Client: What is the target?

Consultant: It is a PadR-type transcription regulator from Bacilli, possibly a single domain of it. The site spans a helical surface and the neighbouring strands and loops, mixing tyrosines with positively charged side chains. All structures and binding effects here are computed, not measured in a laboratory.

Client: The target sequence is: MTGKIDSQLLKGVLTGCILQLLTQEELYGYTLSERLADNGFSEISNGTIYPLLLSMEKKGWITGQMRESESGPKRKYYSVTPDGQAELLHFKNQWQLLKQNVNQVMRGAEDE

The starting binder, an 80-residue minibinder, is: GPPESIAEIVAILKQMIKEMDAEEKPAFLEELDRLAEEVEGDEELSELLEAVLFYLEVVIDKEKGFDEEEFEEMFRHVLQ

The predicted pose of the binder on its target:
């Protein structure tokens, strides 16, 4: 049974997770939500996902294009730009530092 | 008459989607994308149409009907 991550904590990392998924394949809104769920995130609302995608598009990290889906009508697929790839690398570095620091605090000095 | 504000446009699109048959939604999605490209110079209208497009994609793929609460949540960022 998968626990739900608090939305405030989740939003801090979603941008990086979305960028990583989009480097692996081009996705549109529903399939992006599905891939996040496949990786253990609870279903994330459109009110959370869409503002992030809009912000990332405005920053030039991703770009969207209408194209035919495998099963039906056109959808707006997102792909990562070179600036988005650079931001993903930045996120990975920041995440490693954050993860290391948090883990240190949670384990205490004795278990270093 | 033509709508006078973004809020009026949202209300019209909301009602259209709410009343639209499931079989009509995919064609409407493509029409919205074309319209969004035609109005790129109008930032507010372009963002509105992109938000409607995103919502409609979700409705189509989840094969579920119109959800008033989800629509309101989705468009909160557009209408502020």
């Amino acid at each position: 049974m998968t626990g739900k991550i608090d939305s405030q904590l989740l939003k801090g990392v979603l941008t990086g997770c979305i960028l990583q998924l989009l480097t692996q394949e081009e996705l549109y809104g529903y399939t992006l939500s599905e891939r996040l769920a496949d990786n253990g995130f609870s279903e994330i609302s459109n009110g959370t996902i869409y503002p992030l995608l809009l912000s990332m598009e405005k920053k030039g990290w991703i770009t969207g294009q209408m194209r035919e889906s495998e099963s039906g009508p056109k959808r707006k697929y997102y792909s990562v730009t070179p600036d988005g790839q650079a931001e993903l690398l930045h996120f990975k570095n920041q995440w490693q530092l954050l993860k290391q620091n948090v883990n240190q605090v949670m384990r205490g000095a004795e278990d270093e | 008459g033509p709508p006078e504000s973004i809020a009026e446009i949202v209300a019209i699109l909301k009602q259209m989607i709410k009343e639209m048959d499931a079989e009509e939604k995919p064609a409407f999605l493509e029409e919205l994308d074309r319209l969004a490209e035609e109005v790129e110079g109008d930032e507010e209208l372009s963002e509105l149409l992109e938000a409607v497009l995103f919502y409609l994609e979700v409705v189509i793929d989840k094969e579920k009907g119109f959800d008033e609460e989800e629509f309101e949540e989705m468009f909160r960022h557009v209408l502020q």

What does F54R/E57Y/E70T do to it?

Consultant: Binder Phe54 and Glu57 sit in helix 3 and Glu70 in helix 4. Their contacts are unknown, because the starting design has no reliable placement on the target. The variant underperforms in silico and is dropped. Its placement is also uncertain, so contacts cannot explain why.

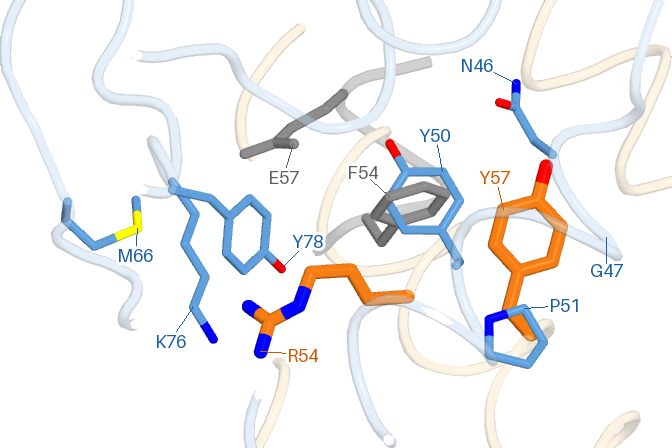
F54R/E57Y near target Asn46, Tyr50 and Lys76, with old side chains gray, new ones orange and target residues blue. Dashes in these pictures mark polar contacts in a single prediction; the description keeps to bonds found in a majority of the models.

Client: And L29M/F54Y/D61L?

Consultant: This alters binder Leu29 in helix 2 and Phe54 and Asp61 in helix 3, again with no known partners. It is predicted to be deleterious. No dependable pose emerges, and the starting design stays.

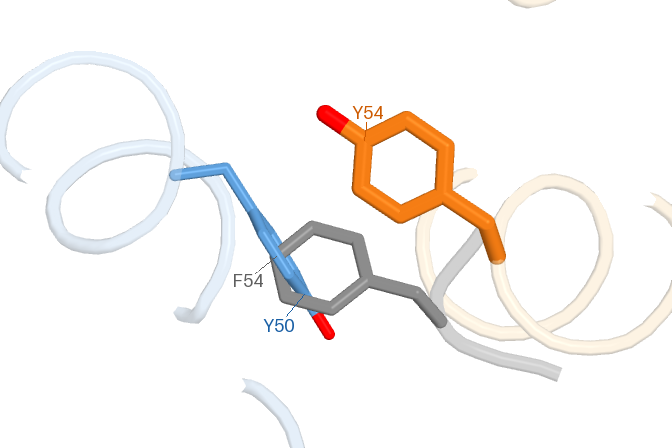
F54Y beside target Tyr50, with the old binder laid onto the new pose.

Client: What about F54V/M74F?

Consultant: An aromatic ring leaves helix 3 and another replaces binder Met74 in helix 4, both at positions without established contacts. The variant comes out behind the start in the prediction, still without a settled pose. All the variants so far replace Phe54, but never alone.

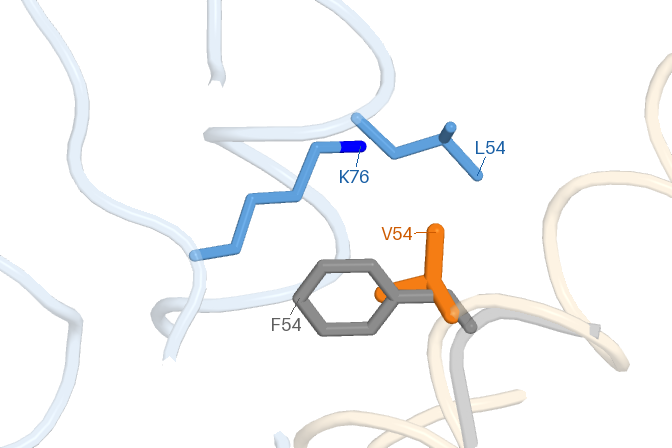
F54V near target Leu54 and Lys76, with the old binder laid onto the new pose.

Client: How does L49I/V59A/E70D fare?

Consultant: Binder Leu49 and Val59 lie in helix 3 and, like Glu70, have no assignable partners. The modelled interface improves, making this the best design so far. A credible pose appears, with Asp70 packing against target Asn46 and hydrogen bonding to it and to the backbone at Asn46 and Gly47. A short carboxylate may suit that backbone, though Ile49 and Ala59, which make no lasting target contact, could help indirectly.

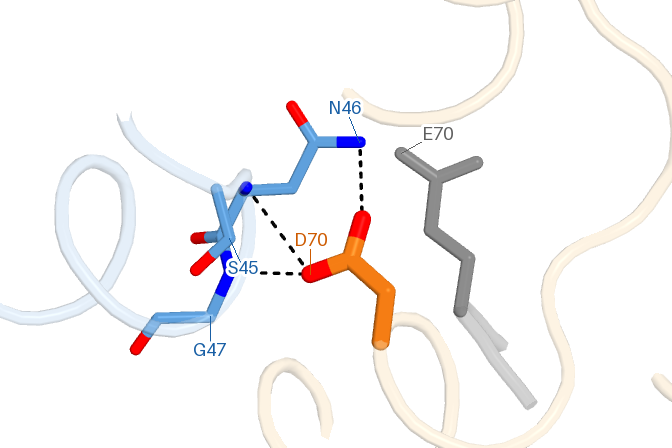
E70D beside target Ser45, Asn46 and Gly47.

Client: Building on that, what of D33Q/E47D/E72L?

Consultant: Binder Asp33, in helix 2, only grazes target Met66, Pro73 and Lys74. Binder Glu47, in helix 3, forms a salt bridge with target Lys58, while Glu72 in helix 4 has no regular partner. The variant is predicted to bind much more tightly, and all three swaps are kept.

Gln33 packs against target Met66 and hydrogen bonds to the Lys74 backbone, plausibly because its longer, neutral side chain reaches further. Asp47 merely brushes target Tyr50 and Lys58, Leu72 stays off the interface, and binder His77 meets target Leu54. No swap can take sole credit.

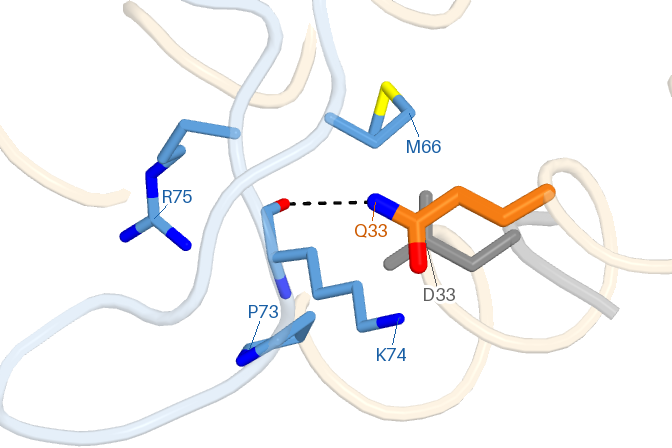
D33Q among target Met66, Pro73, Lys74 and Arg75.

Client: What happens with A51G/V58I?

Consultant: Both are in helix 3. Binder Ala51 rests against target Tyr50 and hydrogen bonds to it through its backbone, while Val58 lies against target Gly29 and Tyr30. This outperforms in silico and becomes the best design so far.

Gly51 keeps the hydrogen bond, and Ile58 keeps the same neighbours. Binder Asp47 gains a backbone hydrogen bond to target Tyr50, and binder Glu43 pairs with target Lys58, though the His77 contact goes. Glycine may make room for the tyrosine, while isoleucine may fill the space over target Gly29 better.

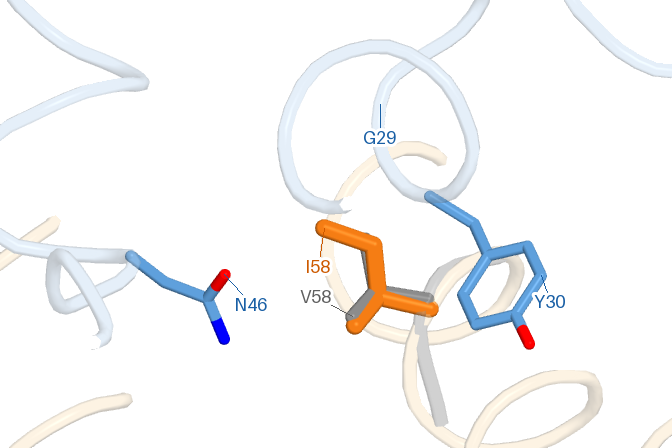
V58I beside target Gly29, Tyr30 and Asn46.

Client: And E30I/E57Y?

Consultant: Binder Glu30, in helix 2, touches target Pro73. Binder Glu57 lies along target Arg75 and hydrogen bonds to the Lys76 backbone. The modelled interface deteriorates sharply, so neither swap stays. The pose becomes unreliable. A bulky tyrosine may be a poor substitute for an acid in this basic patch, but Ile30 could also be responsible.

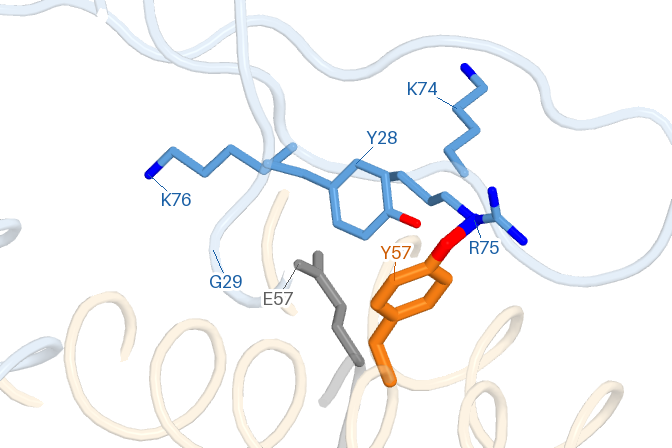
E57Y near target Tyr28, Arg75 and Lys76.

Client: What does E43F/D61Q do?

Consultant: It removes two acids from helix 3. Binder Glu43 pairs with target Lys58, while Asp61 pairs with target Arg75, hydrogen bonds to Tyr28 and touches both Tyr28 and Tyr30. The variant is predicted to bind more weakly and is set aside.

Phe43 finds no stable partner, and Gln61 retains only target Tyr30. Binder Pro26 and Glu30 also leave target Pro73. Losing the salt bridges probably outweighs gains such as a hydrogen bond from binder Lys62 to target Ser33.

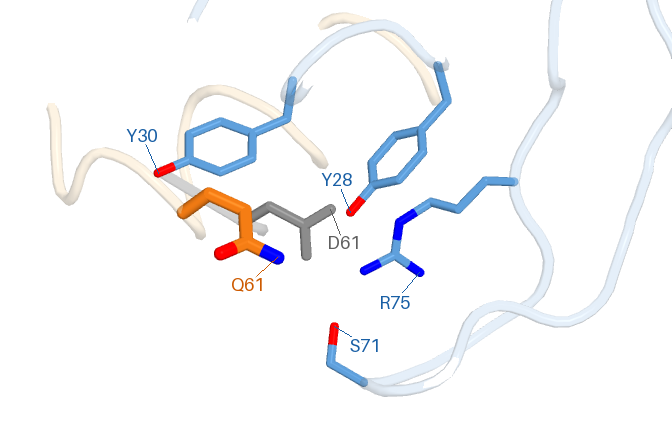
D61Q near target Tyr28, Tyr30 and Arg75.

Client: How about M20S/P26K?

Consultant: Binder Met20 is in a loop with no steady target contact, and Pro26, in helix 2, sits against target Pro73. The variant falls far behind in the prediction and is discarded.

Ser20 remains out of contact, and Lys26 reaches target Gly72 and Pro73. However, binder Glu57 loses its hydrogen bond to target Lys76, and Asp61 stops packing against target Tyr28. Proline's rigidity may help position the binder, although Met20 could matter to its fold.

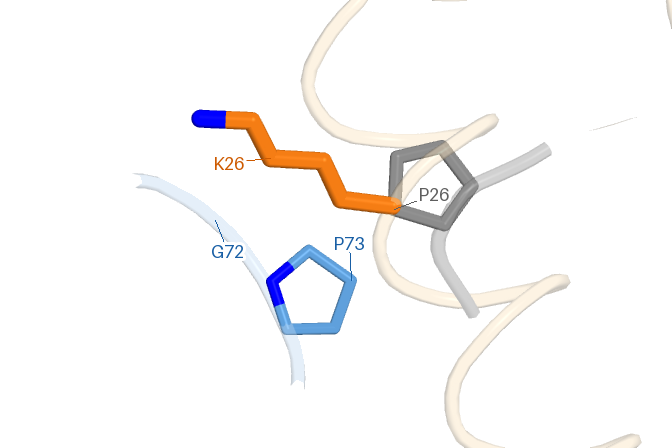
P26K beside target Gly72 and Pro73.

Client: And L29V/E73K?

Consultant: Binder Leu29 contacts target Pro73, and binder Glu73, in helix 4, contacts target Gly47. The pair is predicted to be deleterious and is not kept. Both contacts survive, and Lys73 adds a hydrogen bond to target Thr48, but binder Pro26 leaves target Pro73. The smaller valine may loosen that packing, or the charge reversal may be costly.

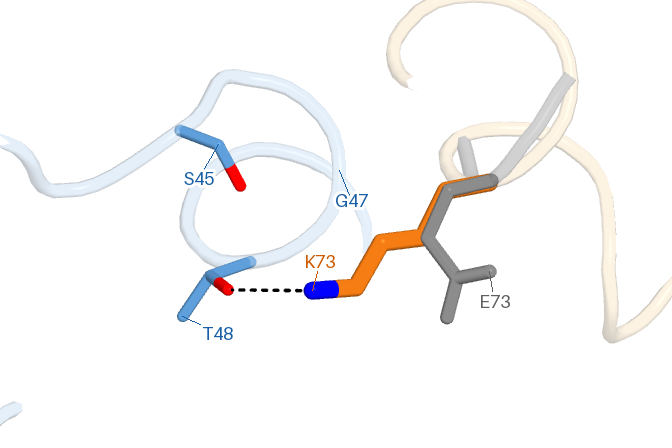
E73K near target Ser45, Gly47 and Thr48.

Client: What about K14A/M20S/D61E?

Consultant: Binder Lys14, in helix 1, and Met20 have no regular target partners, while Asp61 engages target Tyr28, Tyr30 and Arg75. This underperforms in silico, leaving the best design so far unchanged.

Ala14 and Ser20 stay off the interface. Glu61 keeps target Tyr30 and the Arg75 salt bridge but loses Tyr28. Binder Pro26 and Glu30 leave target Pro73, and binder Glu57 loses its backbone partner. Any of the swaps might cause this rearrangement.

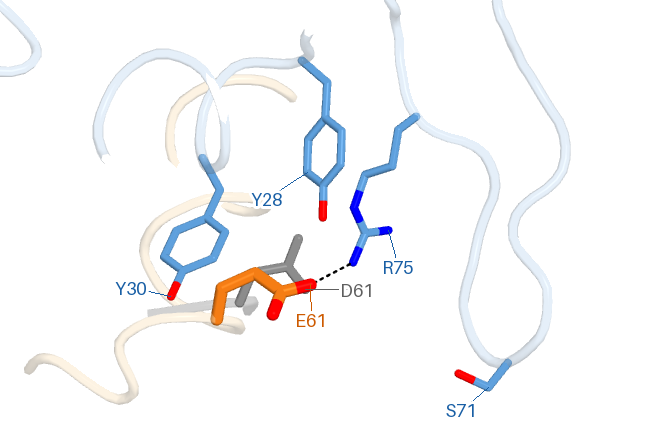
D61E among target Tyr28, Tyr30, Ser71 and Arg75.

Client: And L53I/D61E?

Consultant: Binder Leu53, in helix 3, makes no lasting target contact, and Asp61 has the partners just described. The variant comes out ahead in the prediction and is now the best design so far.

Ile53 remains off the interface, and Glu61 again holds target Tyr30 and Arg75. Binder Glu57 now packs against target Tyr28, Asp70 trades a hydrogen bond to target Asn46 for one to Ser45, and binder Phe54 leaves Asn46. Since D61E appears with opposite outcomes, its companions evidently matter: Ile53 may help, or the earlier K14A/M20S may hurt.

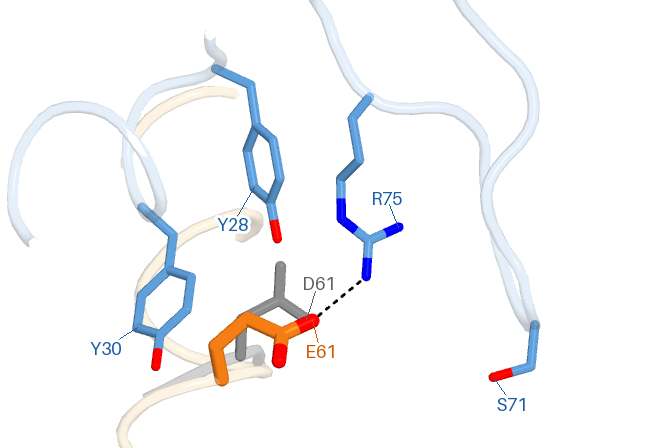
D61E near target Tyr28, Tyr30 and Arg75.

Client: How does D47Q/K64E/D70S compare?

Consultant: Binder Asp47 now engages target Tyr50, Leu54 and Lys58. Binder Lys64, in a loop, pairs with target Glu43, and Asp70 hydrogen bonds along target Ser45, Asn46 and Gly47. The modelled interface deteriorates, and the swaps are dropped.

Gln47 only skims its neighbours, Glu64 has no partner, and Ser70 makes just a hydrogen bond to target Asn46. Salt bridges from binder Glu43 and Glu50 to target Lys58 and Lys76 also vanish. Poorer charge matching is a likely cause.

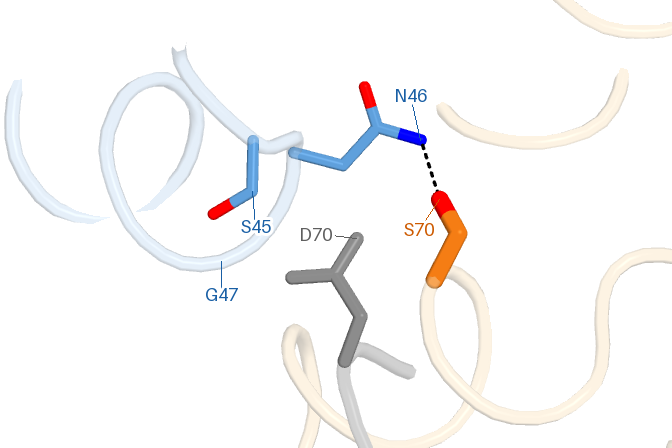
D70S beside target Ser45, Asn46 and Gly47.

Client: What of E8K/V10I?

Consultant: Binder Glu8 and Val10 are in helix 1, without steady target contacts. The change is predicted to be neutral and is not adopted. The new side chains also stay clear of the target, which probably explains it.

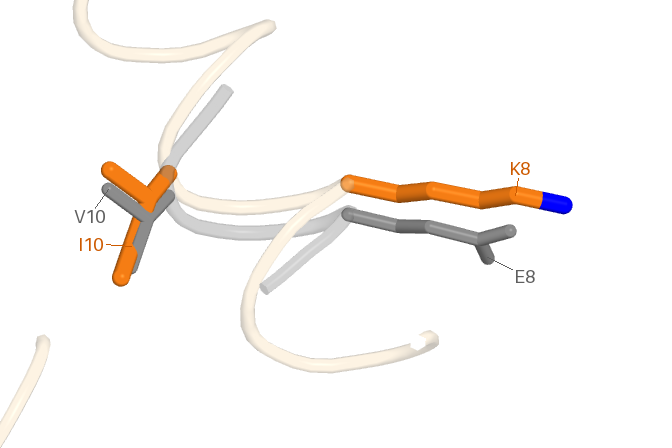
E8K/V10I, with no target residue close enough to be drawn.

Client: And P26K/D42F?

Consultant: Binder Pro26 rests on target Pro73, while Asp42 is a loop residue off the interface. The variant is predicted to bind far more weakly and is discarded. Lys26 still touches target Pro73 and Phe42 finds no partner, so the contacts do not explain the drop.

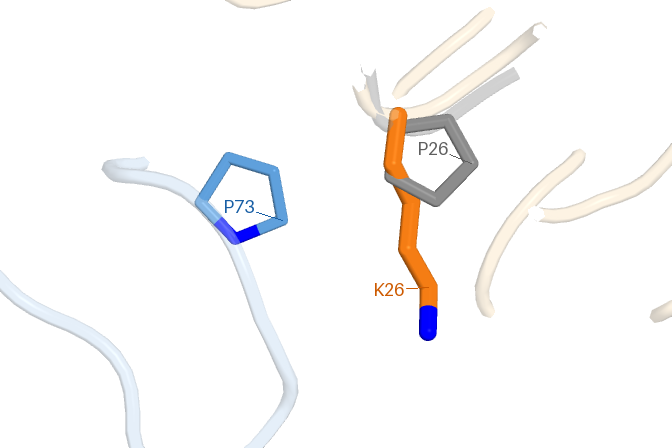
P26K next to target Pro73.

Client: What about P26K/E73G?

Consultant: Besides Pro26, this replaces binder Glu73, which lies against target Gly47. It underperforms heavily in silico and is not kept.

Lys26 still meets target Pro73, but Gly73 scarcely reaches target Gly47 and Pro51. Binder Glu57 leaves target Tyr28, and glycine may also loosen helix 4. Every variant with P26K suffers a large predicted loss, which suggests the proline matters, though it is never changed alone.

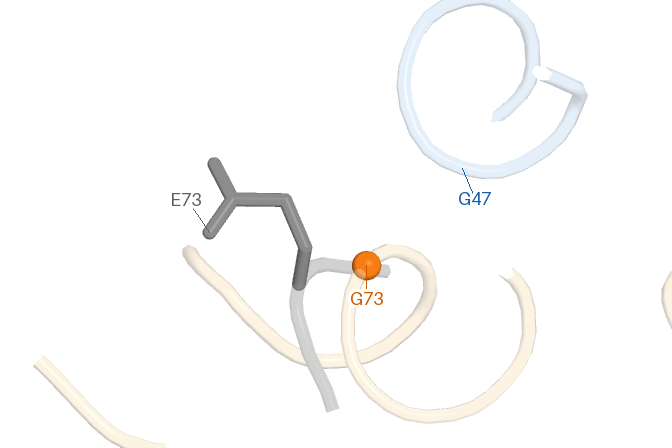
E73G beside target Gly47.

Client: And E50L/E73H/M74Y?

Consultant: Binder Glu50, in helix 3, pairs with target Lys76. Binder Glu73 touches target Gly47, and Met74 lies against target Asn46 and Tyr50. The combination is predicted to be strongly deleterious and is dropped. No trustworthy pose remains. Leucine cannot form the salt bridge, and the new rings may crowd helix 4 against the target.

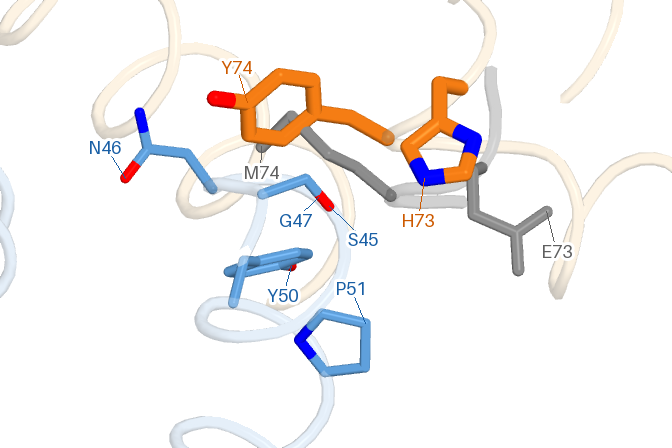
M74Y/E73H near target Asn46, Gly47, Tyr50 and Pro51.

Client: Which design is best overall?

Consultant: The one combining L49I/V59A/E70D, D33Q/E47D/E72L, A51G/V58I and L53I/D61E. It has a confidently modelled interface and is predicted to bind far more tightly than the start.

Its sequence is: GPPESIAEIVAILKQMIKEMDAEEKPAFLEELQRLAEEVEGDEELSDLIEGVIFYLEIAIEKEKGFDEEDFLEMFRHVLQ

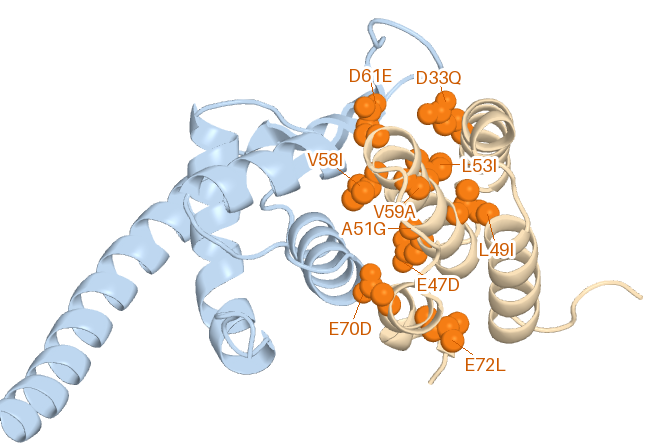
The final complex, with the target pale blue, the binder pale orange and side chains that differ from the start as orange spheres.

Client: What does this target want from a binder?

Consultant: The predictions favor a helix 3 with a nonpolar centre and charged surroundings. Binder Phe54 packs against target Gly29, Ile49, Tyr50 and Leu53, Ile58 covers target Gly29 and Tyr30, and tiny Gly51 sits by target Tyr50. Binder acids at 43 and 47 face target Lys58, Glu50 faces Lys76, and Glu57 and Glu61 meet Arg75. Binder Lys62 and Lys64 pair with target Glu43.

On one flank, they favor binder Pro26, Leu29 and Glu30 around target Pro73, with neutral Gln33 reaching the target's Lys74 backbone. On the other, they favor a short acid at binder 70 along target Ser45 to Gly47, supported by binder Glu73 and flexible Met74.

They argue against removing the paired charges, replacing Pro26, or putting bulky rings at binder 57 and 74. Because the swaps come in groups, each preference for a single position remains an inference.